How does an antibody grip a surface made largely of loops, where exposed backbone, charged side chains and small nonpolar patches lie side by side? Each polar group it buries gives up water and needs a partner in return. That is the problem at this site on 8-oxo-dGTP diphosphatase from Candidatus Komeilibacteria. All structures and binding effects here are computed predictions, not experimental findings.

Target sequence: MIEHETAQIGQKALILRNGKCLVLEGAAQPGTWDLPGGRINQGENPETALHRELQEELGIKKCTVGETFFYDLWYRPNKTTICLVASFVDIDREDFLMSHEHLQYAWITKEELKNYEFFTPIMSTMIQRAFEYHESKNNGN

Starting antibody Fv: VH: EVQLVQSGAEVKKPGSSVKVSCKASGYTDTSNAIHWVRQAPGQGLEWIGYISLKKGFAKYAQKFQGRVTLTSDKSTSTAYMELSSLRSEDTAVYYCARISGTKRGFNVWGQGTTVTVSS VL: DIQMTQSPSSLSASVGDRVTITCRASEHVDDFVSWYQQKPGKVPKLLIYNAKNLAEGVPSRFSGSGSGTDFTLTISSLQPEDVATYYCQHRYDVPWTFGQGTRLEIK

Backbone model:
Amino acid sequence: MIEHETAQIGQKALILRNGKCLVLEGAAQPGTWDLPGGRINQGENPETALHRELQEELGIKKCTVGETFFYDLWYRPNKTTICLVASFVDIDREDFLMSHEHLQYAWITKEELKNYEFFTPIMSTMIQRAFEYHESKNNGN
Amino acid sequence: EVQLVQSGAEVKKPGSSVKVSCKASGYTDTSNAIHWVRQAPGQGLEWIGYISLKKGFAKYAQKFQGRVTLTSDKSTSTAYMELSSLRSEDTAVYYCARISGTKRGFNVWGQGTTVTVSS
Amino acid sequence: DIQMTQSPSSLSASVGDRVTITCRASEHVDDFVSWYQQKPGKVPKLLIYNAKNLAEGVPSRFSGSGSGTDFTLTISSLQPEDVATYYCQHRYDVPWTFGQGTRLEIK
């Protein structure tokens, strides 16, 4: 009667530097924004997959992937459900080599977040909570 | 103020090519794509494709793939649409359009460029 | 490609009438639908974005509704200046196809 959920796993990198978060404008829907990252291939190790996506999308060769920070299910009509999994990622360089999947990048502040539409509001929530996490560490830690 | 200004009307023979320009001015920070839309006399709007002004990357509707080439000149903020192997059914007004600000639709349009294909 | 089918193709109504134009997507497009008004000899004007949101400067008699595959543009009380052709468009995936248009006239 009730079937269990199935989903592809999409990993997203929360890259925060100098009080700003890295976001990318998507080529599939110009004017709509995304977080760096992508889907895990079948049989692929999750950390390896996120490194692969960051290299493919931004040309990043060195990064440190943190623990899972946030996840949610993105139910998409006509398309497979994606489980979006966000982790903090530290990078060493900002001279990106952009793939054709994205039209540009931006470093946005918490205040600027309201000016950006994402492919799913889950990504806006991820970013908002990432800013709040950093604020609580600075204030109470 | 965000504006799109297009090149003037063209009259062309079948089998030739046309190149329409669209100069963008004014500020926008949430999209860098210029879209192209055409409208044949008495007909509806038809999406052709878009070009990224910053990257020069373009995507096309399948109907136009192979006949349309979109290019850009970042230094002048100008997008170009070239349509080759012209036929009489390519007679139309060609618009460029873009999203400006937080509105998620084409709220900025060029004035249109009339292309007439006749022998 | 996702097709957008408008209904009706044309209609006539009287000043003060409530007018409804529908748009059906061949696939689910969330709320990524815009509506445009085009008067003869003019460029299209954005009326509604993301299915329900009024664009700047658009009179409040215009409204939009729907999500998924079925979308509606409503004019609550038709005015003479509303004579135009109306188009829906999705922006879910490229190509960003338009509906075929609905011509609106005053009786």

Numbering runs sequentially along each chain. Antibody residues are marked heavy or light, and unmarked residues are the target's. Each trial is compared with the reference, the best design so far, which is initially the starting Fv.

What happens when heavy I99A, heavy R104S and light Y92K are combined? In CDR-H3, heavy I99 grazes P30, while heavy R104 forms a salt bridge with E117 and hydrogen-bonds to the G31 backbone. The light Y92 backbone bonds to Q29. Predicted binding is far weaker, and no reliable pose emerges. Losing the arginine's charge is a plausible cause, though this trial cannot isolate it.

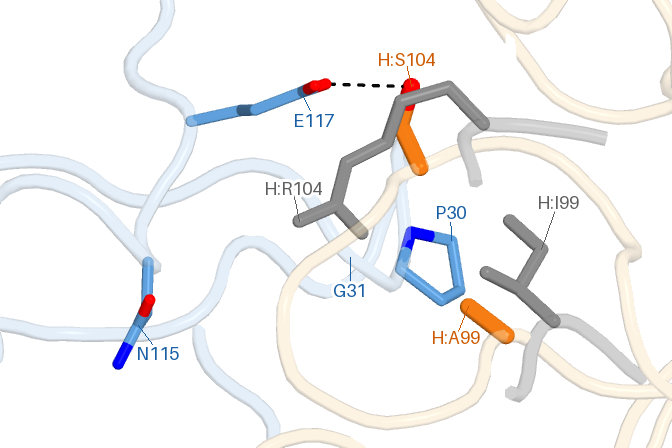
Heavy R104S and I99A near P30, G31 and E117, with old side chains gray, new ones orange and target residues blue. These views use one predicted model apiece and draw its polar contacts as dashes; a bond that most other predictions lack is treated as absent in the text.

How do heavy K55Y, light D93L and light V94R fare? Heavy K55, in CDR-H2, bonds to the backbones of S99 and H102 and lies against L103; the two CDR-L3 residues only brush A28. The variant scores far below the reference, with no dependable pose. Tyrosine probably cannot mimic a flexible lysine reaching backbone carbonyls, but the light substitutions may also contribute.

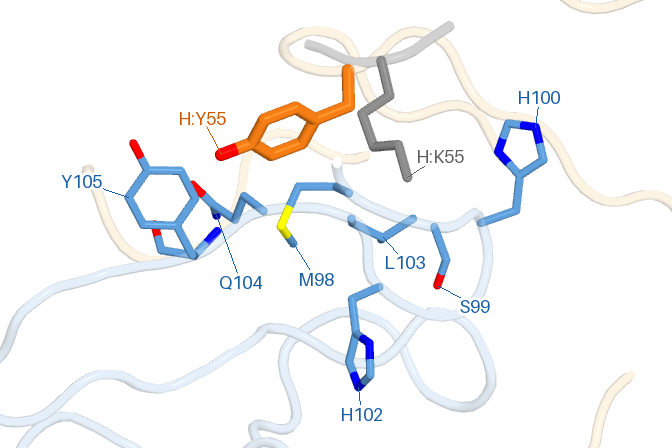
Heavy K55Y, overlaid on the reference pose, near S99, H102 and L103.

What about heavy F57S with light D93R? Heavy F57 rests on H100 from CDR-H2, and light D93 skims A28. The pair is predicted to diminish binding greatly, leaving the pose uncertain. Serine offers little packing surface and arginine reverses a charge, so either could be responsible.

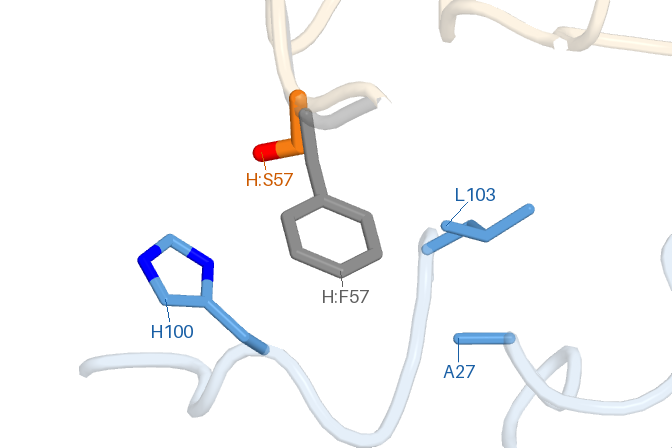
Heavy F57S, overlaid on the reference pose, near A27, H100 and L103.

What follows from light F32I and light Y92W? Both original residues meet Q29, light F32 through packing from CDR-L1 and light Y92 through its backbone. Predicted binding is weaker. Tryptophan keeps the backbone bond, but isoleucine hardly reaches Q29, and light R91 loses its hydrogen bond to T32. A flat ring may cover the glutamine better than a branched chain does.

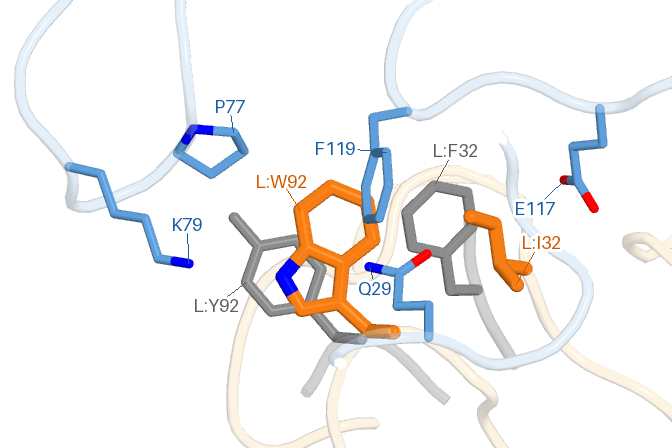
Light Y92W and F32I near Q29, P77 and K79.

Where do heavy S31D and heavy R104N lead? Heavy S31, in CDR-H1, hydrogen-bonds to E25, and heavy R104 engages E117 and G31. Together they are predicted to be very harmful, and the pose is unresolved. Both look unfavorable electrostatically: one sets an acid beside E25, and the other withdraws a positive partner from E117.

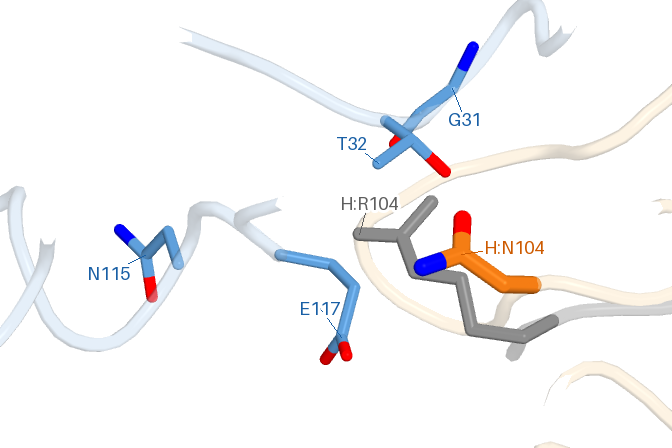
Heavy R104N near G31, T32 and E117.

What does heavy T30I do alone? This CDR-H1 threonine bonds to W33 through its backbone. The substitution is predicted to boost binding and enters the reference. Isoleucine packs against Y116, although the W33 bond drops out, suggesting that added nonpolar contact with the ring outweighs that loss.

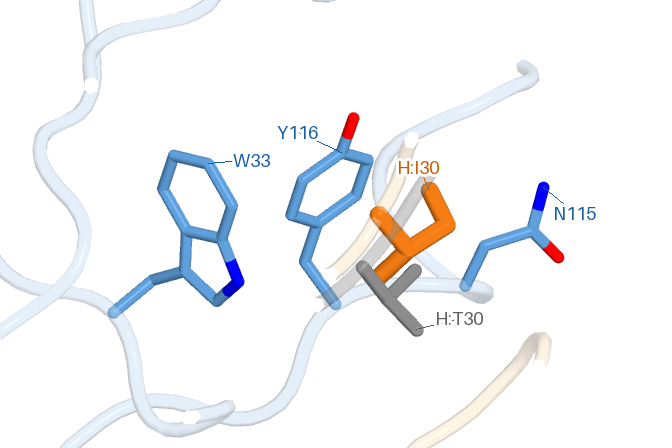
Heavy T30I near W33, N115 and Y116.

How does this reference respond to heavy S31T, heavy I99P and light Y92A? Heavy S31 bonds to E25, heavy I99 grazes P30, and light Y92 now bonds to both Q29 and K79. Predicted binding is much weaker. The E25 and K79 bonds vanish, proline makes no lasting contact, and heavy K55 releases S99 and H102. New light-chain contacts with A28, Q29 and K79 apparently cannot compensate. Losses so scattered suggest a shifted fit.

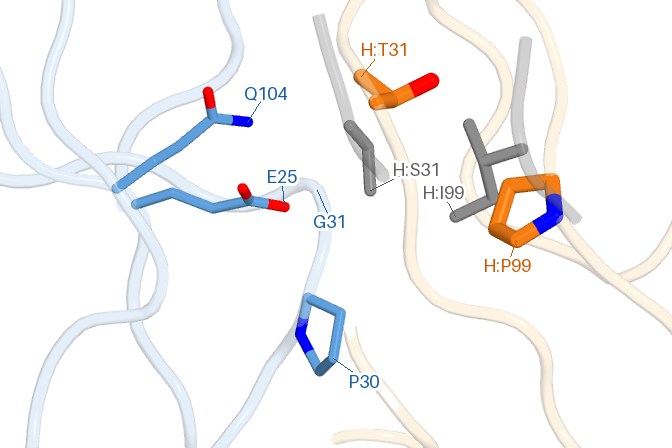
Heavy S31T and I99P near E25, P30 and Q104.

What if heavy S31D is paired with light F32L? The serine bonds to E25, and the phenylalanine covers Q29. This design scores below the reference. Aspartate only skims G31, and leucine brushes Q29 and E117. Heavy R104 regains its G31 bond, but heavy T102 leaves N115 and light N50 loses its bond to E117. Repulsion from E25 and loss of the ring are both plausible causes.

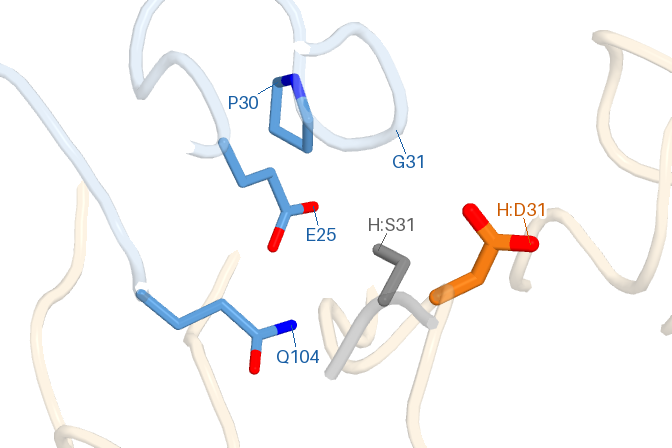
Heavy S31D near E25, G31 and Q104.

What is the effect of heavy I30V, which shortens the side chain touching Y116? It is predicted to diminish binding. The backbone bond to W33 returns, but the Y116 packing disappears. Valine resembles threonine in size and shape, so isoleucine's advantage probably requires reach as well as hydrophobicity.

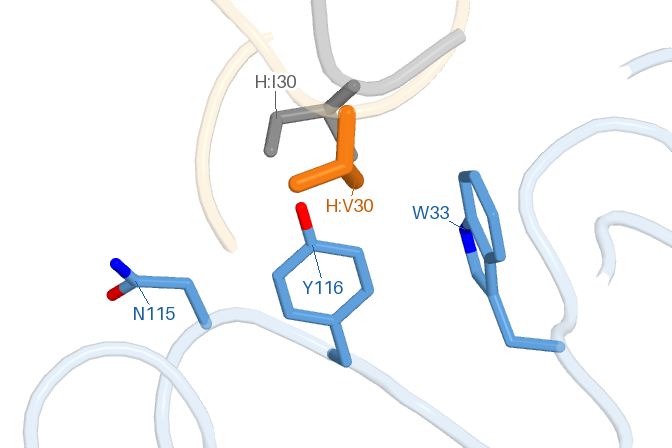
Heavy I30V near W33, N115 and Y116.

How do heavy K54H, I99A and T102L perform together? Heavy K54 bonds to Q104, heavy I99 lightly touches P30, and heavy T102 sits against the helical residue N115. The variant scores far below the reference and has no trustworthy pose, so contacts cannot explain the result. Every variant altering heavy I99 fares badly, hinting at a role in shaping CDR-H3, but none alters it alone.

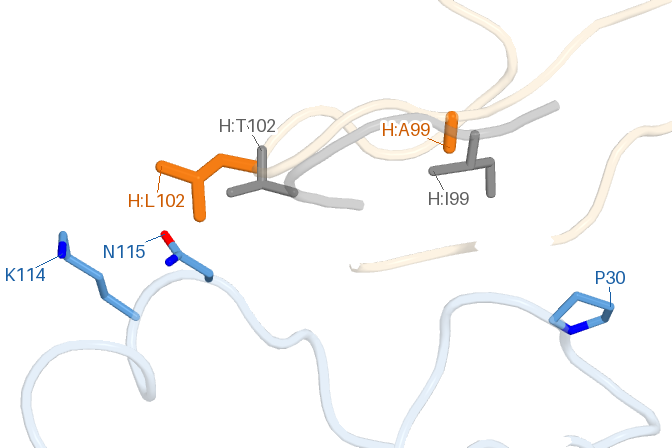
Heavy T102L and I99A near P30, K114 and N115.

What comes of combining heavy I30V, S52N and K103A? Heavy I30 packs against Y116, heavy S52 skims L103, and heavy K103 has no stable target contact. Predicted binding is far weaker. Valine again trades Y116 for W33, the other two gain nothing, and the heavy K54 bond to Q104 and heavy T102 contact with N115 disappear. The drop exceeds that of valine alone, so the other substitutions may act indirectly through loop shape.

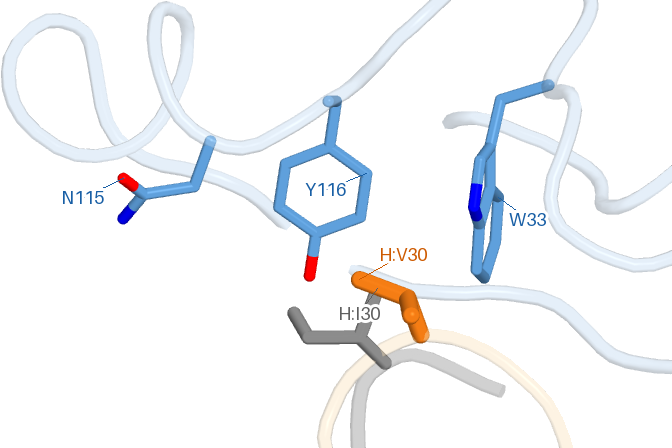
Heavy I30V beside W33, N115 and Y116.

What results from heavy F57L with light V94I? The phenylalanine rests on H100, and the valine grazes A28. The pair is predicted to be helpful and is carried forward. Leucine packs against L103 instead, and isoleucine settles onto A28, although heavy K54 loses its Q104 bond. Better nonpolar fit is the likely reason, with neither substitution's share isolated.

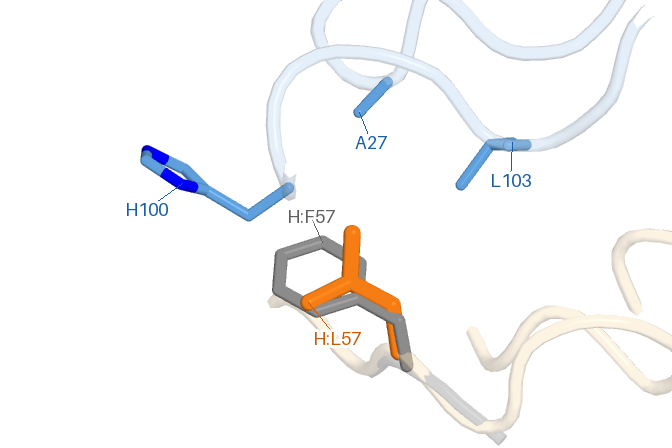
Heavy F57L near A27, H100 and L103.

Where do light D30E, D93E and I94V take the design? Neither aspartate holds a steady target contact, while light I94 lies against A28. Predicted binding is stronger, and all three enter the reference. Light E93 forms a salt bridge with K79, and light E30 brushes P77. The restored valine packs against A28 and P30 and bonds backbone to backbone with A28. Heavy K54 recovers Q104, while light Y92 loses its Q29 bond. Glutamate's extra reach toward K79 may matter, but the gain belongs to the set.

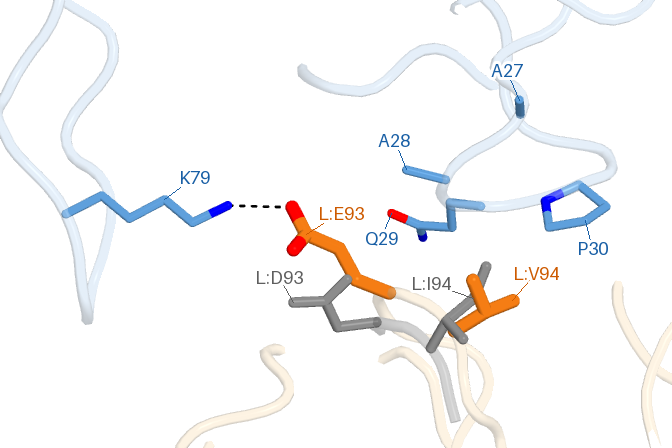
Light I94V and D93E near A28, P30 and K79.

What does light R91N change? This CDR-L3 arginine forms a salt bridge with E117, a hydrogen bond with T32 and a backbone bond with Q29. The substitution is predicted to be harmful. Asparagine merely grazes Q29, and heavy I30 loses a contact with N115. A short, neutral amide apparently supplies neither the reach nor the charge needed here.

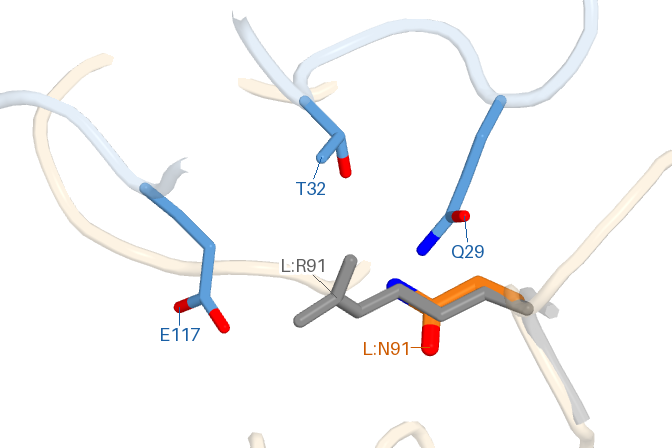
Light R91N near Q29, T32 and E117.

What about heavy N32I with heavy L57Y? Heavy N32 bonds to E25 through its own backbone, bonds to the L103 backbone and packs against Q104; heavy L57 lies on L103. Predicted binding is about unchanged, and the reference stays. Isoleucine keeps the E25 and Q104 contacts but loses the L103 bond, while tyrosine packs against A27 and H100 instead of L103. Both may be tolerated, or their effects may cancel.

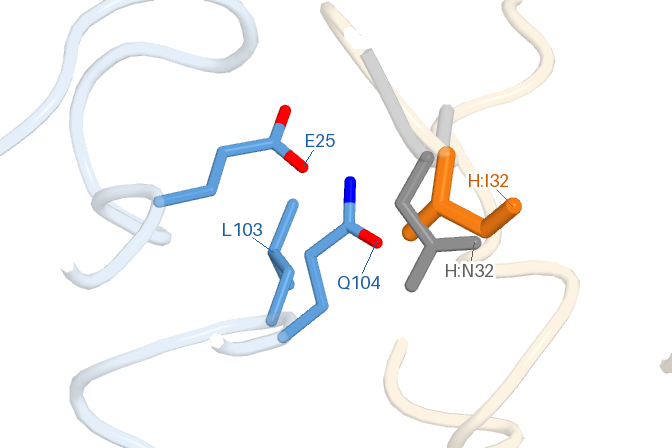
Heavy N32I near E25, L103 and Q104.

How does light Y92R fare, replacing a tyrosine that now only brushes A28, Q29 and K79? It is predicted to be harmless but no improvement, so it is not adopted. Arginine puts positive charge near K79, while heavy S52 and heavy K54 gain packing against L103 and Q104, respectively. Those gains may offset the repulsion.

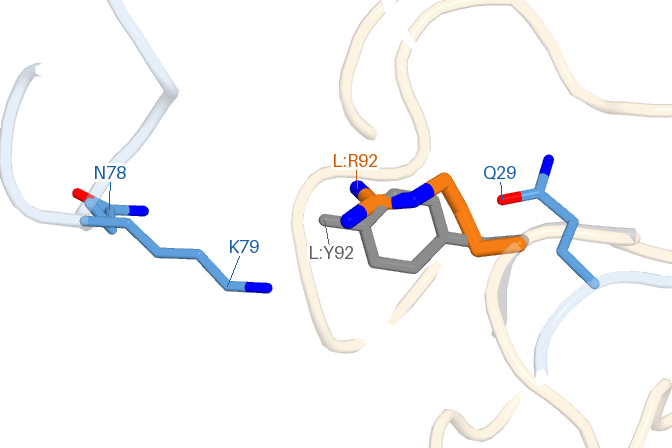
Light Y92R near Q29, N78 and K79.

The best design overall carries heavy T30I, heavy F57L, light D30E and light D93E, with light V94 restored. Its predicted binding is far stronger than the start's, and its interface is modelled with confidence.

Final Fv: VH: EVQLVQSGAEVKKPGSSVKVSCKASGYTDISNAIHWVRQAPGQGLEWIGYISLKKGLAKYAQKFQGRVTLTSDKSTSTAYMELSSLRSEDTAVYYCARISGTKRGFNVWGQGTTVTVSS VL: DIQMTQSPSSLSASVGDRVTITCRASEHVEDFVSWYQQKPGKVPKLLIYNAKNLAEGVPSRFSGSGSGTDFTLTISSLQPEDVATYYCQHRYEVPWTFGQGTRLEIK

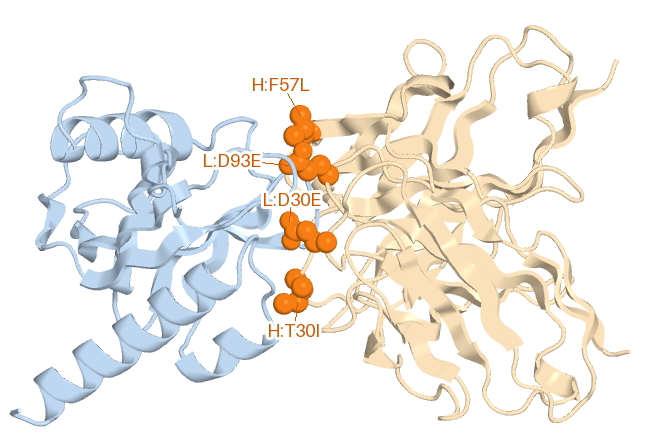
The final complex, with the target pale blue, the antibody pale orange and side chains that differ from the start as orange spheres.

The predictions favor a binder that answers this target's charges and reaches its nonpolar patches. Single substitutions give the clearest support, for isoleucine at heavy 30 against Y116 and arginine at light 91 facing E117 and T32. Combined substitutions point to arginine at heavy 104 for E117, glutamate at light 93 for K79, serine at heavy 31 for E25, and lysine at heavy 55 for the S99 and H102 backbones. They also favor an aromatic ring at light 32 over Q29 and a sizeable hydrophobic residue, such as leucine, at heavy 57. Heavy A33, H35 and Y50 and light W96 surround P30 in both the starting and final designs, but are untested. The predictions argue against shortening heavy I30, removing either arginine from E117, or placing an acid beside E25, and they urge caution with CDR-H3 residues even where these hardly touch the target.